# Mutating a minibinder against 3-dehydroquinate dehydratase

Our target is 3-dehydroquinate dehydratase from Acholeplasmataceae.

Target sequence: MKALIINGPNLNMLGKRNQTHYGSLTLSELNELIKKTYPSIDFEFVQSNSESVLIDLLQTNDNYDFMLMNPGAFAHYSIALRDAFEIVTKPKGICHLSDIRLREEFRHIDLFEALADVYVKGLKEQSYLQAIEMLTKKI

Starting binder: HLSAEELKARLEKLSEEQLEIGVKIAIAFMGFLSGNYEAIEKEYEESGSKIDFIVEYLQKLDDPEEQEAFIEQLKENF

Structure prediction before any mutation:
Amino acid sequence: MKALIINGPNLNMLGKRNQTHYGSLTLSELNELIKKTYPSIDFEFVQSNSESVLIDLLQTNDNYDFMLMNPGAFAHYSIALRDAFEIVTKPKGICHLSDIRLREEFRHIDLFEALADVYVKGLKEQSYLQAIEMLTKKI
Amino acid sequence: HLSAEELKARLEKLSEEQLEIGVKIAIAFMGFLSGNYEAIEKEYEESGSKIDFIVEYLQKLDDPEEQEAFIEQLKENF
């Protein structure tokens, strides 16, 4: 089983600032947690701050059985990335570390939520684990 | 923060499959943080109860929203 895990803008900074808001793990440690939790899954991890890189990735990489994306701030305004995500036909999930509905008003809209087969938010690092568990059940 | 009794009452509404997923995720996270999965698995086996084990895990979380979200999303998506 193969999975593509995508992290959008600023997620490369996990664990380097304010650990009380976004959990304590770095992105590297989060990826290790994921691999250790699902040792039978072959994971590809991609992080980018570039909207165009993420769009191209969604359009061209289909070498997986399911995918999970934390789109970061692009969730709130990137119609272009949302349209690329819509094209994905395999089981696909969206997650957020925080509960975006309890943050700034401009974060309350998530353009990806209705398109996702799986949507998990507000569990910090556990958002990824619960989302992956749900995605594996849909295959 | 929800009390142990409130958490237990909410977890009792979940299916066995939903509880199995909750236990797996709790073991994965606690095992990773401690570096000792065997000890965490032994704690689960000794608890004799999926619900009691998950309550213990959720009570270690600092954020009551995280406690609620964990249970709600198990219920909504499984």

Every structure and every change in binding described here is predicted, not measured.

1. What mutating the binder's phenylalanine 32 to lysine and asparagine 77 to glutamate does to predicted binding is weaken it greatly. In the starting design, our baseline, Phe32 lies against the target's Leu25, Glu29, Glu32, Leu33 and Lys36, while Asn77 touches the target's Met134. The variant has no reliable placement on the target. Both mutations bring charge to partly nonpolar surfaces, so either could be responsible.

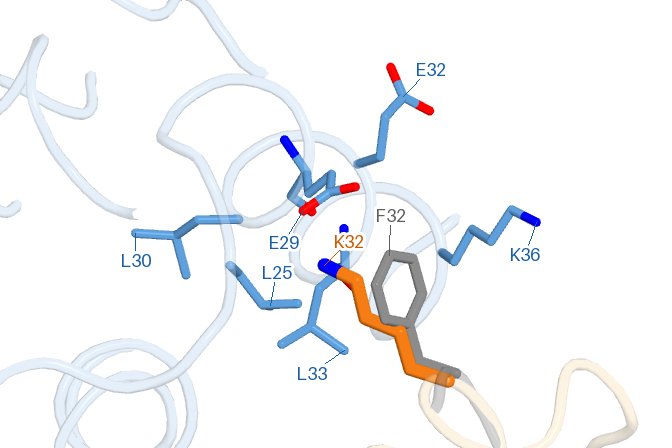
Phenylalanine 32 to lysine, overlaid on the baseline pose, with the old side chain gray, the new one orange, and target residues including Leu25, Leu33 and Lys36 blue. In every panel, a dashed line is a polar contact in that particular model; the description keeps to bonds found in a majority of the models.

2. It is glutamine 73 to phenylalanine that we consider next: predicted binding worsens sharply. Gln73 touches the target's Val120 and hydrogen-bonds to the backbone of its Lys121. A phenyl ring cannot make that bond and needs more room, which may explain the loss, though there is no dependable complex to inspect.

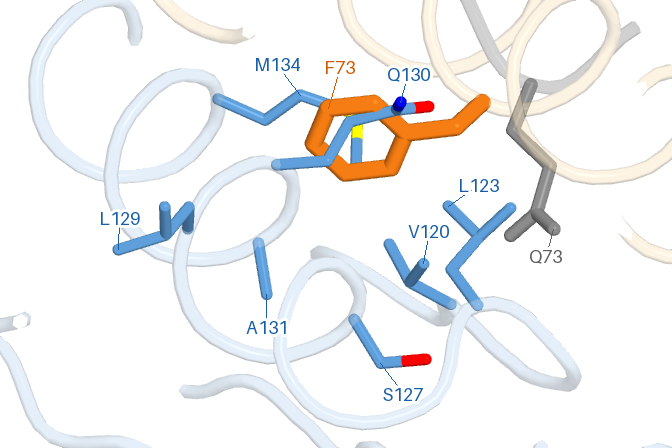
Glutamine 73 to phenylalanine, overlaid on the baseline pose, near target residues Val120, Leu123 and Gln130.

3. In comparison to the baseline, the binder carrying phenylalanine 32 to lysine and phenylalanine 78 to tyrosine shows a large loss of predicted affinity. Phe78, the binder's last residue, normally rests on the target's Glu133, Met134 and Lys137; the variant's contacts are uncertain. Trading the well-packed ring at 32 for a charge looks more disruptive than adding a hydroxyl at 78, but neither mutation is tested alone.

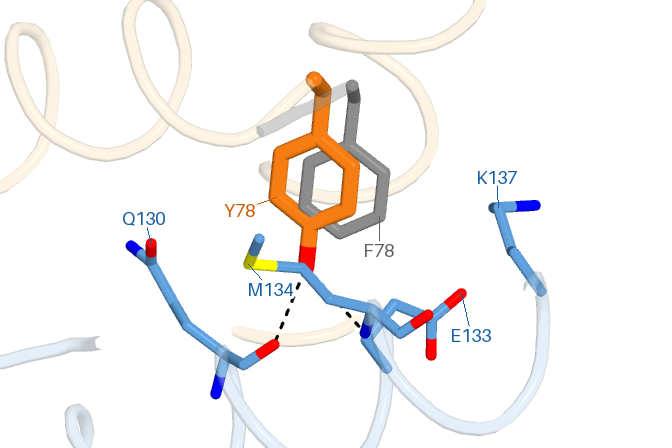
Phenylalanine 78 to tyrosine, with target residues Glu133, Met134 and Lys137.

4. Taken as a whole, the variant with lysine 24 to glutamine and phenylalanine 78 to threonine is expected to bind far less tightly than the baseline. Lys24 lies against the target's Tyr38 and forms a salt bridge with its Glu133. Glutamine lacks the charge for that bridge, and threonine offers much less surface than Phe78. With no convincing bound arrangement, we cannot separate the effects.

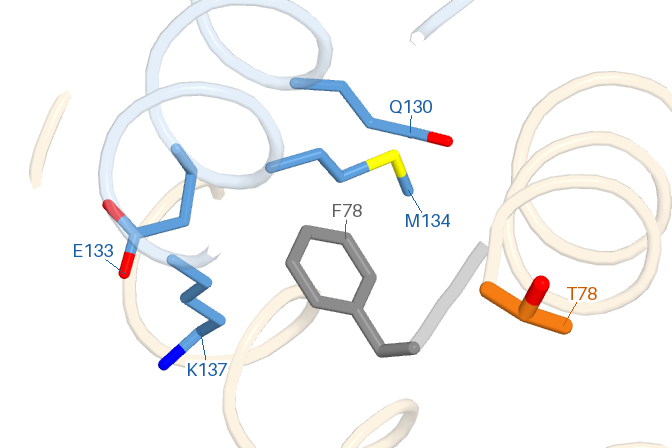
Phenylalanine 78 to threonine, with target residues Glu133, Met134 and Lys137.

5. Predicted binding after mutating leucine 7 to methionine and phenylalanine 70 to isoleucine is stronger. Position 7 makes no lasting target contact with either residue. Phe70 only grazes the target's Leu123 and Gln130, whereas Ile70 settles against its Gln126. Elsewhere, the binder's Tyr37 reaches the target's Lys36, and the target's Gln130 gains a hydrogen bond from binder Asn77 and contact with binder Phe78. The smaller side chain may let the helix seat better, although Met7 could contribute. Both mutations enter the baseline.

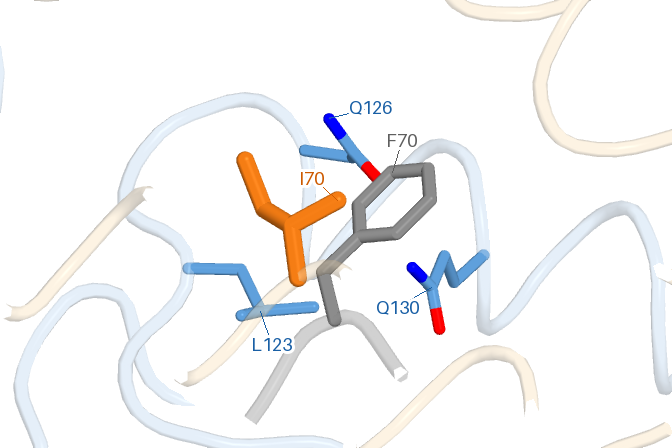
Phenylalanine 70 to isoleucine, with target residues Leu123, Gln126 and Gln130.

6. Once we change lysine 24 to alanine and isoleucine 25 to methionine, the modelled interaction is severely undermined. Alanine cannot keep the salt bridge to the target's Glu133, and flexible methionine replaces a branched side chain nestled against the target's Gln126, Leu129 and Gln130. Either change might explain why no clear binding position emerges.

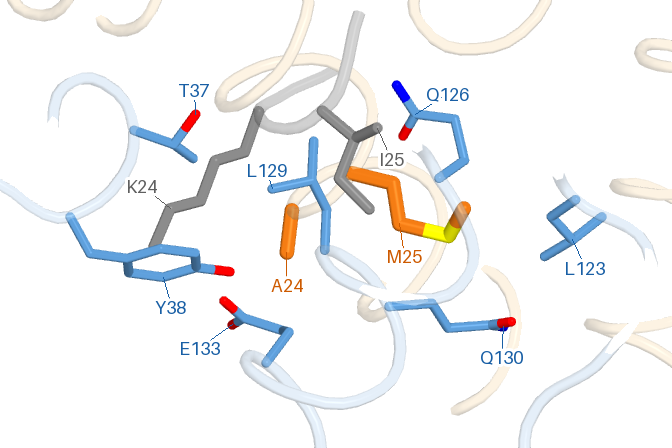
Isoleucine 25 to methionine and lysine 24 to alanine, with target residues including Tyr38, Gln126, Leu129 and Glu133.

7. What asparagine 77 to glutamate does to computed binding is weaken it drastically. The baseline's Asn77 hydrogen-bonds to the target's Gln130 and touches its Met134; the variant cannot be placed with confidence. Glutamate is longer, charged and lacks the amide's hydrogen-bond donor, so it probably fits this spot poorly. It might therefore have been enough to harm the first variant too.

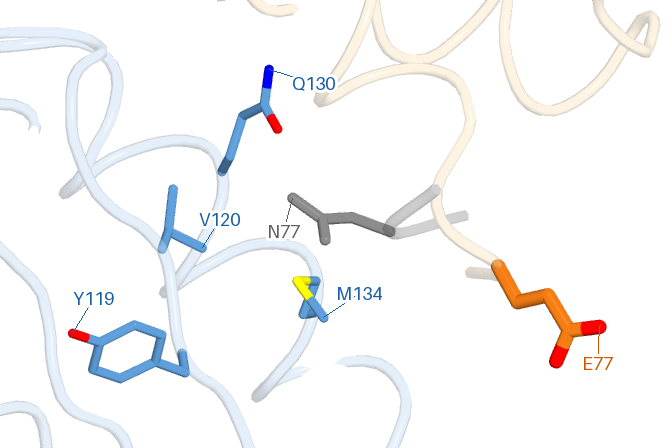
Asparagine 77 to glutamate, overlaid on the baseline pose, near target residues Val120, Gln130 and Met134.

8. Here it is alanine 28 to asparagine with phenylalanine 78 to histidine: predicted binding becomes much worse. Ala28 sets its methyl group against the target's Thr37, where asparagine may be too large. Histidine brings a more polar ring to the position beside the target's Met134. The resulting complex is too uncertain to show which matters.

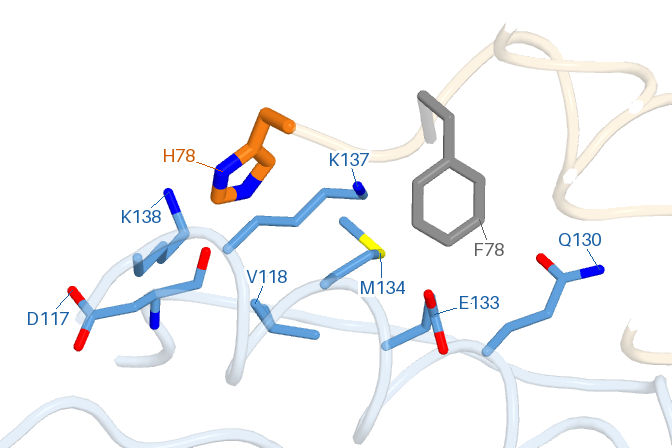
Phenylalanine 78 to histidine, overlaid on the baseline pose, near target residues Gln130, Glu133, Met134 and Lys137.

9. Compared with the baseline, the binder carrying isoleucine 25 to serine shows a steep drop in predicted affinity. Small, polar serine cannot cover the surface that Ile25 covers on the target's Gln126, Leu129 and Gln130, and the binder finds no well-defined seat. This suggests that nonpolar packing here anchors the interface.

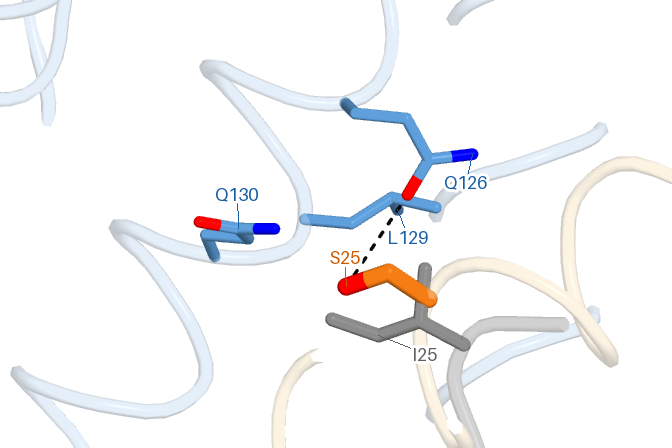
Isoleucine 25 to serine, with target residues Gln126, Leu129 and Gln130.

10. Taken alone, glutamate 17 to serine is predicted to leave the binder holding far less tightly. The salt bridge to the target's Lys137 disappears. Binder Phe32 also loses the target's Lys36, and binder Gln73 its backbone hydrogen bond, while binder Lys24 regains the target's Tyr38. Serine's weak preference for helices might unsettle the binder, but the contacts do not clearly account for so large a loss.

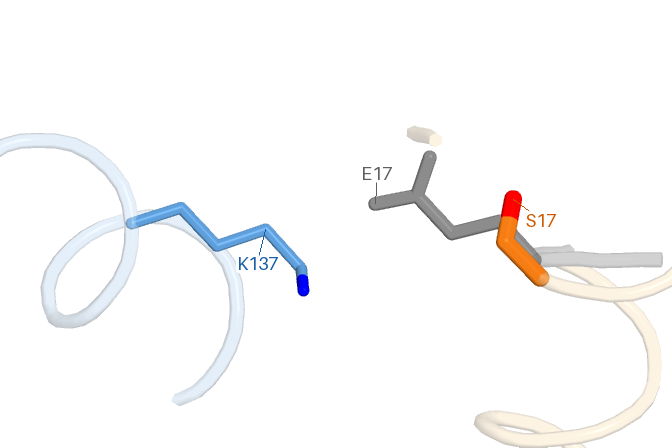
Glutamate 17 to serine, with target residue Lys137.

11. Modelled binding after phenylalanine 29 to isoleucine is much stronger. The baseline's ring touches the target's Leu33 and Glu125, whereas isoleucine meets the target's Leu129. A compact, branched hydrocarbon plausibly fits against this leucine better than a broad, rigid ring does. We carry Ile29 into the baseline.

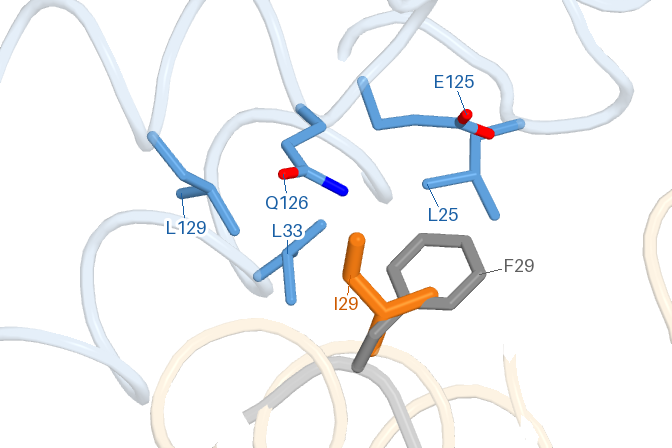
Phenylalanine 29 to isoleucine, with target residues including Leu33, Glu125 and Leu129.

12. Once isoleucine 25 to valine and phenylalanine 32 to tyrosine are introduced, the predicted interaction is greatly weakened. Val25 keeps the target's Gln126 and Leu129 but no longer reaches its Gln130. Tyr32 retains the neighbours of Phe32, and binder Glu66 adds packing against the target's Lys124. The cost could come from the shorter side chain at 25, from accommodating a hydroxyl at 32, or both.

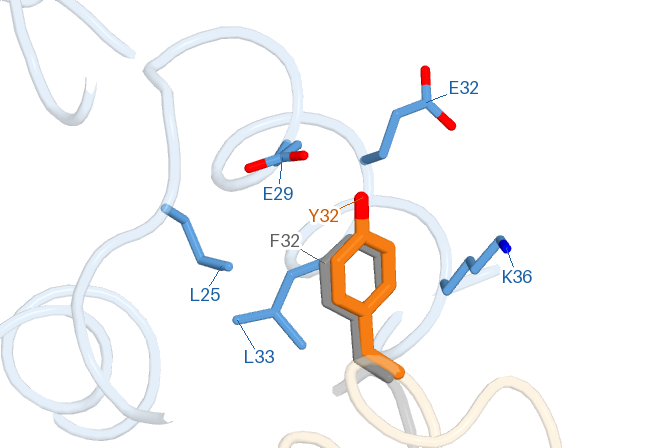
Phenylalanine 32 to tyrosine, with target residues Leu25, Glu29, Glu32, Leu33 and Lys36.

13. What glutamate 66 to valine does to predicted binding is strengthen it. Glu66 forms a salt bridge with the target's Lys124; valine instead lies against both that lysine and the neighbouring Leu123. Binder Ile29 also picks up the target's Leu33. Lysine has a long hydrocarbon stem, and covering it along with a leucine may be worth more than pairing its charge. Val66 joins the baseline.

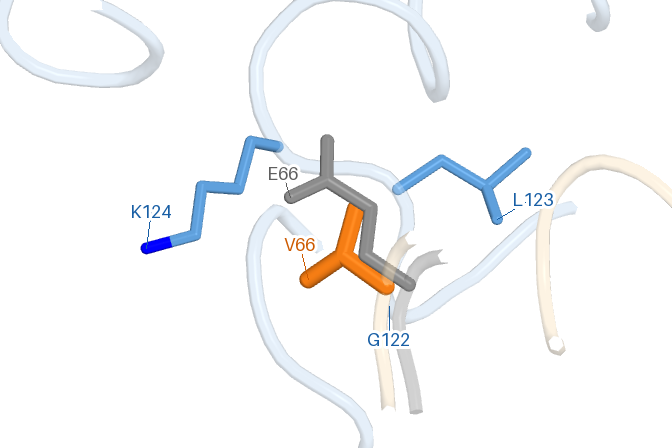
Glutamate 66 to valine, with target residues Gly122, Leu123 and Lys124.

14. Now it is lysine 60 to phenylalanine with asparagine 77 to tryptophan: computed binding worsens. Position 60 loses its contact with the target's Tyr22. Trp77 still hydrogen-bonds to the target's Gln130 and spreads over its Glu133, Met134 and Lys137. Other contacts shift: binder Asp63 gains a salt bridge, Glu17 loses one, Ile25 leaves the target's Gln130, and Gln73 trades its backbone bond for packing. Tryptophan may displace its neighbours, but the mutation at 60 could equally be responsible.

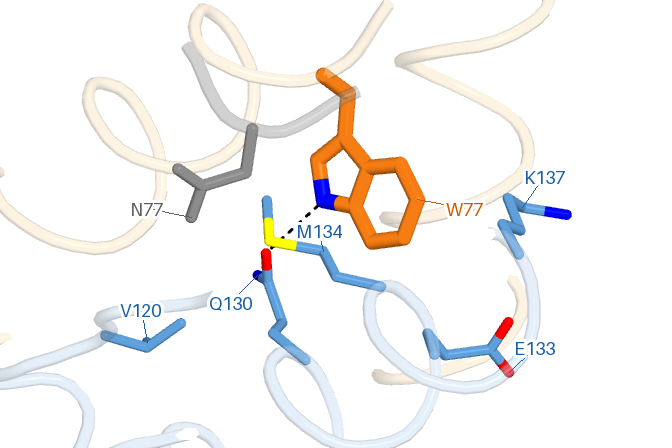
Asparagine 77 to tryptophan, with target residues including Gln130, Glu133, Met134 and Lys137.

15. In comparison to the baseline, the binder carrying leucine 33 to arginine shows essentially no change in predicted affinity. The leucine touches the target's Tyr22; arginine instead reaches its Leu25 and forms a salt bridge with its Glu125. Binder Phe78 also gains the target's Lys137. Gains and losses seem to cancel, and the baseline keeps leucine.

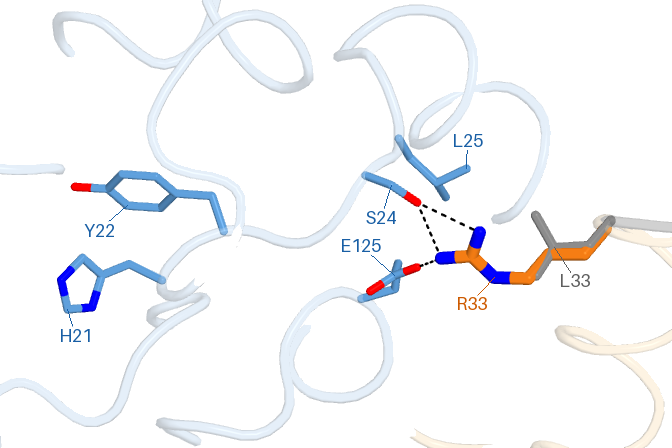
Leucine 33 to arginine, with target residues including Tyr22, Leu25 and Glu125.

16. Taken alone, the glutamate 65 to serine variant is expected to bind about as tightly as the baseline. Glu65 merely brushes the target's Leu102, and serine makes no persistent contact. There is apparently little to lose at this position, and the baseline stands.

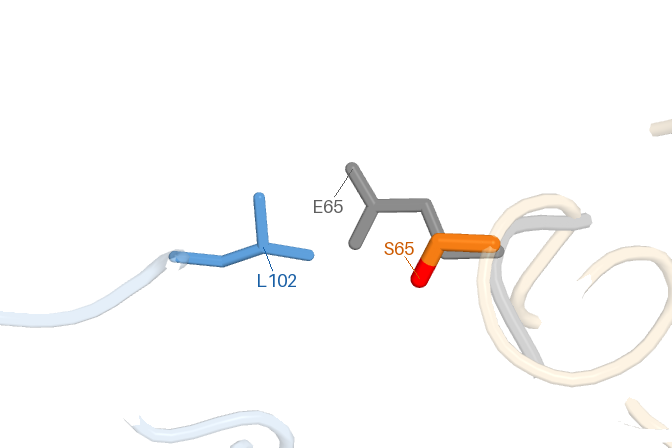
Glutamate 65 to serine, with target residue Leu102.

17. Predicted binding after glutamate 17 to valine and phenylalanine 78 to glycine is about the same. Gone are the salt bridge to the target's Lys137 and the ring's contacts with its Gln130, Glu133 and Met134. Meanwhile, binder Ile21 meets the target's Glu133, binder Asp63 pairs with its Lys124, and binder Gln73 exchanges its backbone bond for contact with the target's Val120. These shifts may compensate, or the removed side chains may contribute little in this baseline. Neither mutation is kept.

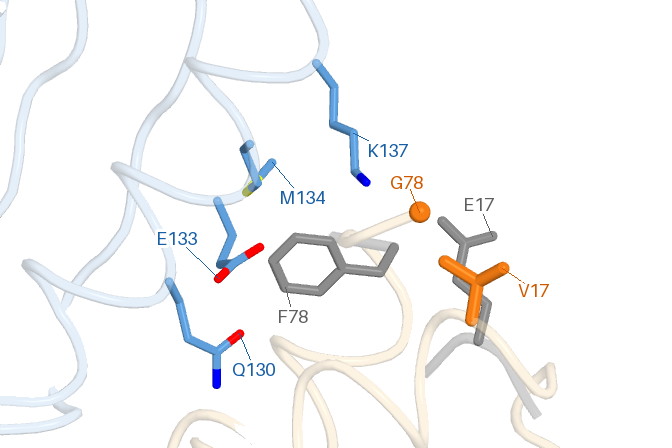
Phenylalanine 78 to glycine and glutamate 17 to valine, with target residues Gln130, Glu133, Met134 and Lys137.

18. Once we mutate glutamate 17 to arginine, the modelled interaction is roughly preserved. A positive charge now sits near the target's Lys137 in place of a salt bridge, so that bridge appears dispensable. The earlier loss with serine probably reflects something else, perhaps helix stability or the different baseline. Glu17 stays.

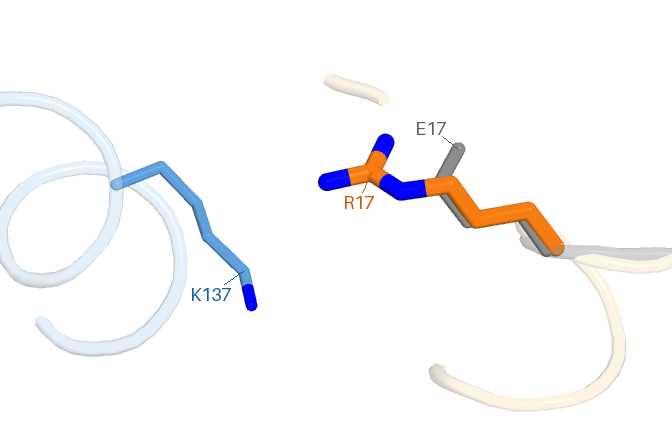
Glutamate 17 to arginine, with target residue Lys137.

19. What alanine 28 to leucine does to predicted binding is weaken it severely. Leucine still touches the target's Thr37, but binder Lys24 loses its packing against the target's Glu133. The extra bulk probably props the helix away from the surface, which would also fit the variant containing asparagine here. Alanine is retained.

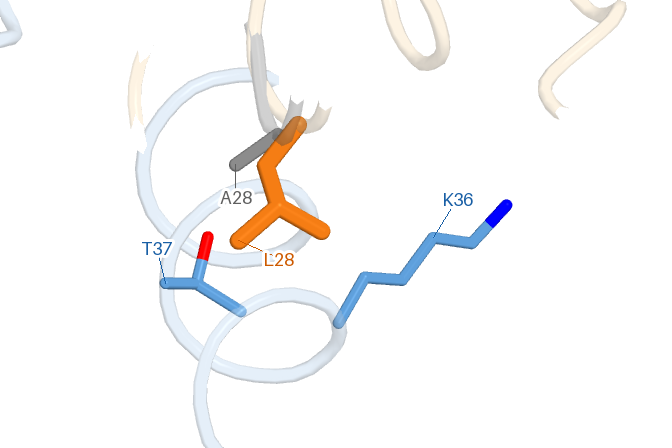
Alanine 28 to leucine, with target residues Lys36 and Thr37.

The best design overall is variant 13, predicted to bind far better than the start. It carries leucine 7 to methionine, phenylalanine 29 to isoleucine, glutamate 66 to valine and phenylalanine 70 to isoleucine.

Final binder: HLSAEEMKARLEKLSEEQLEIGVKIAIAIMGFLSGNYEAIEKEYEESGSKIDFIVEYLQKLDDPEVQEAIIEQLKENF

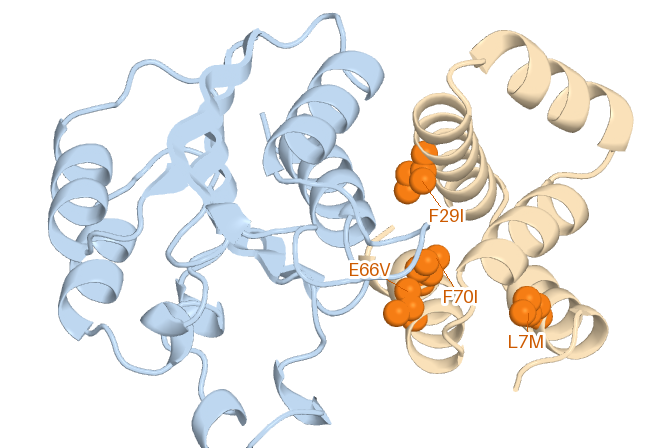
The whole final complex, with the target pale blue, the binder pale orange and the mutated side chains as orange spheres.

So what does this target want? The predictions favor closely fitted nonpolar side chains, mainly on two binder helices. On one, they favor isoleucines at 25 and 29 around the target's Leu129, a small alanine at 28 against its Thr37, and phenylalanine at 32 over its Leu25 and Leu33, although position 32 is never changed alone. On the other, they favor valine at 66 and probably isoleucine at 70, covering the target's Leu123, Lys124 and Gln126.

Around that core, the predictions favor keeping the binder's amides: Gln73 for the backbone of the target's Lys121, and Asn77 for its Gln130. Binder Lys24, paired with the target's Glu133, also looks worth keeping, though that evidence comes from double mutations.

They argue against bulk at 28, a smaller side chain at 25, phenylalanine at 73, glutamate at 77 and serine at 17. Binder positions 33, 65 and, in one paired variant, 78 tolerate change without predicted benefit. Salt bridges alone are a poor guide here: adding one at 33 or removing one at 17 can leave predicted binding level, while trading one for nonpolar packing at 66 improves it.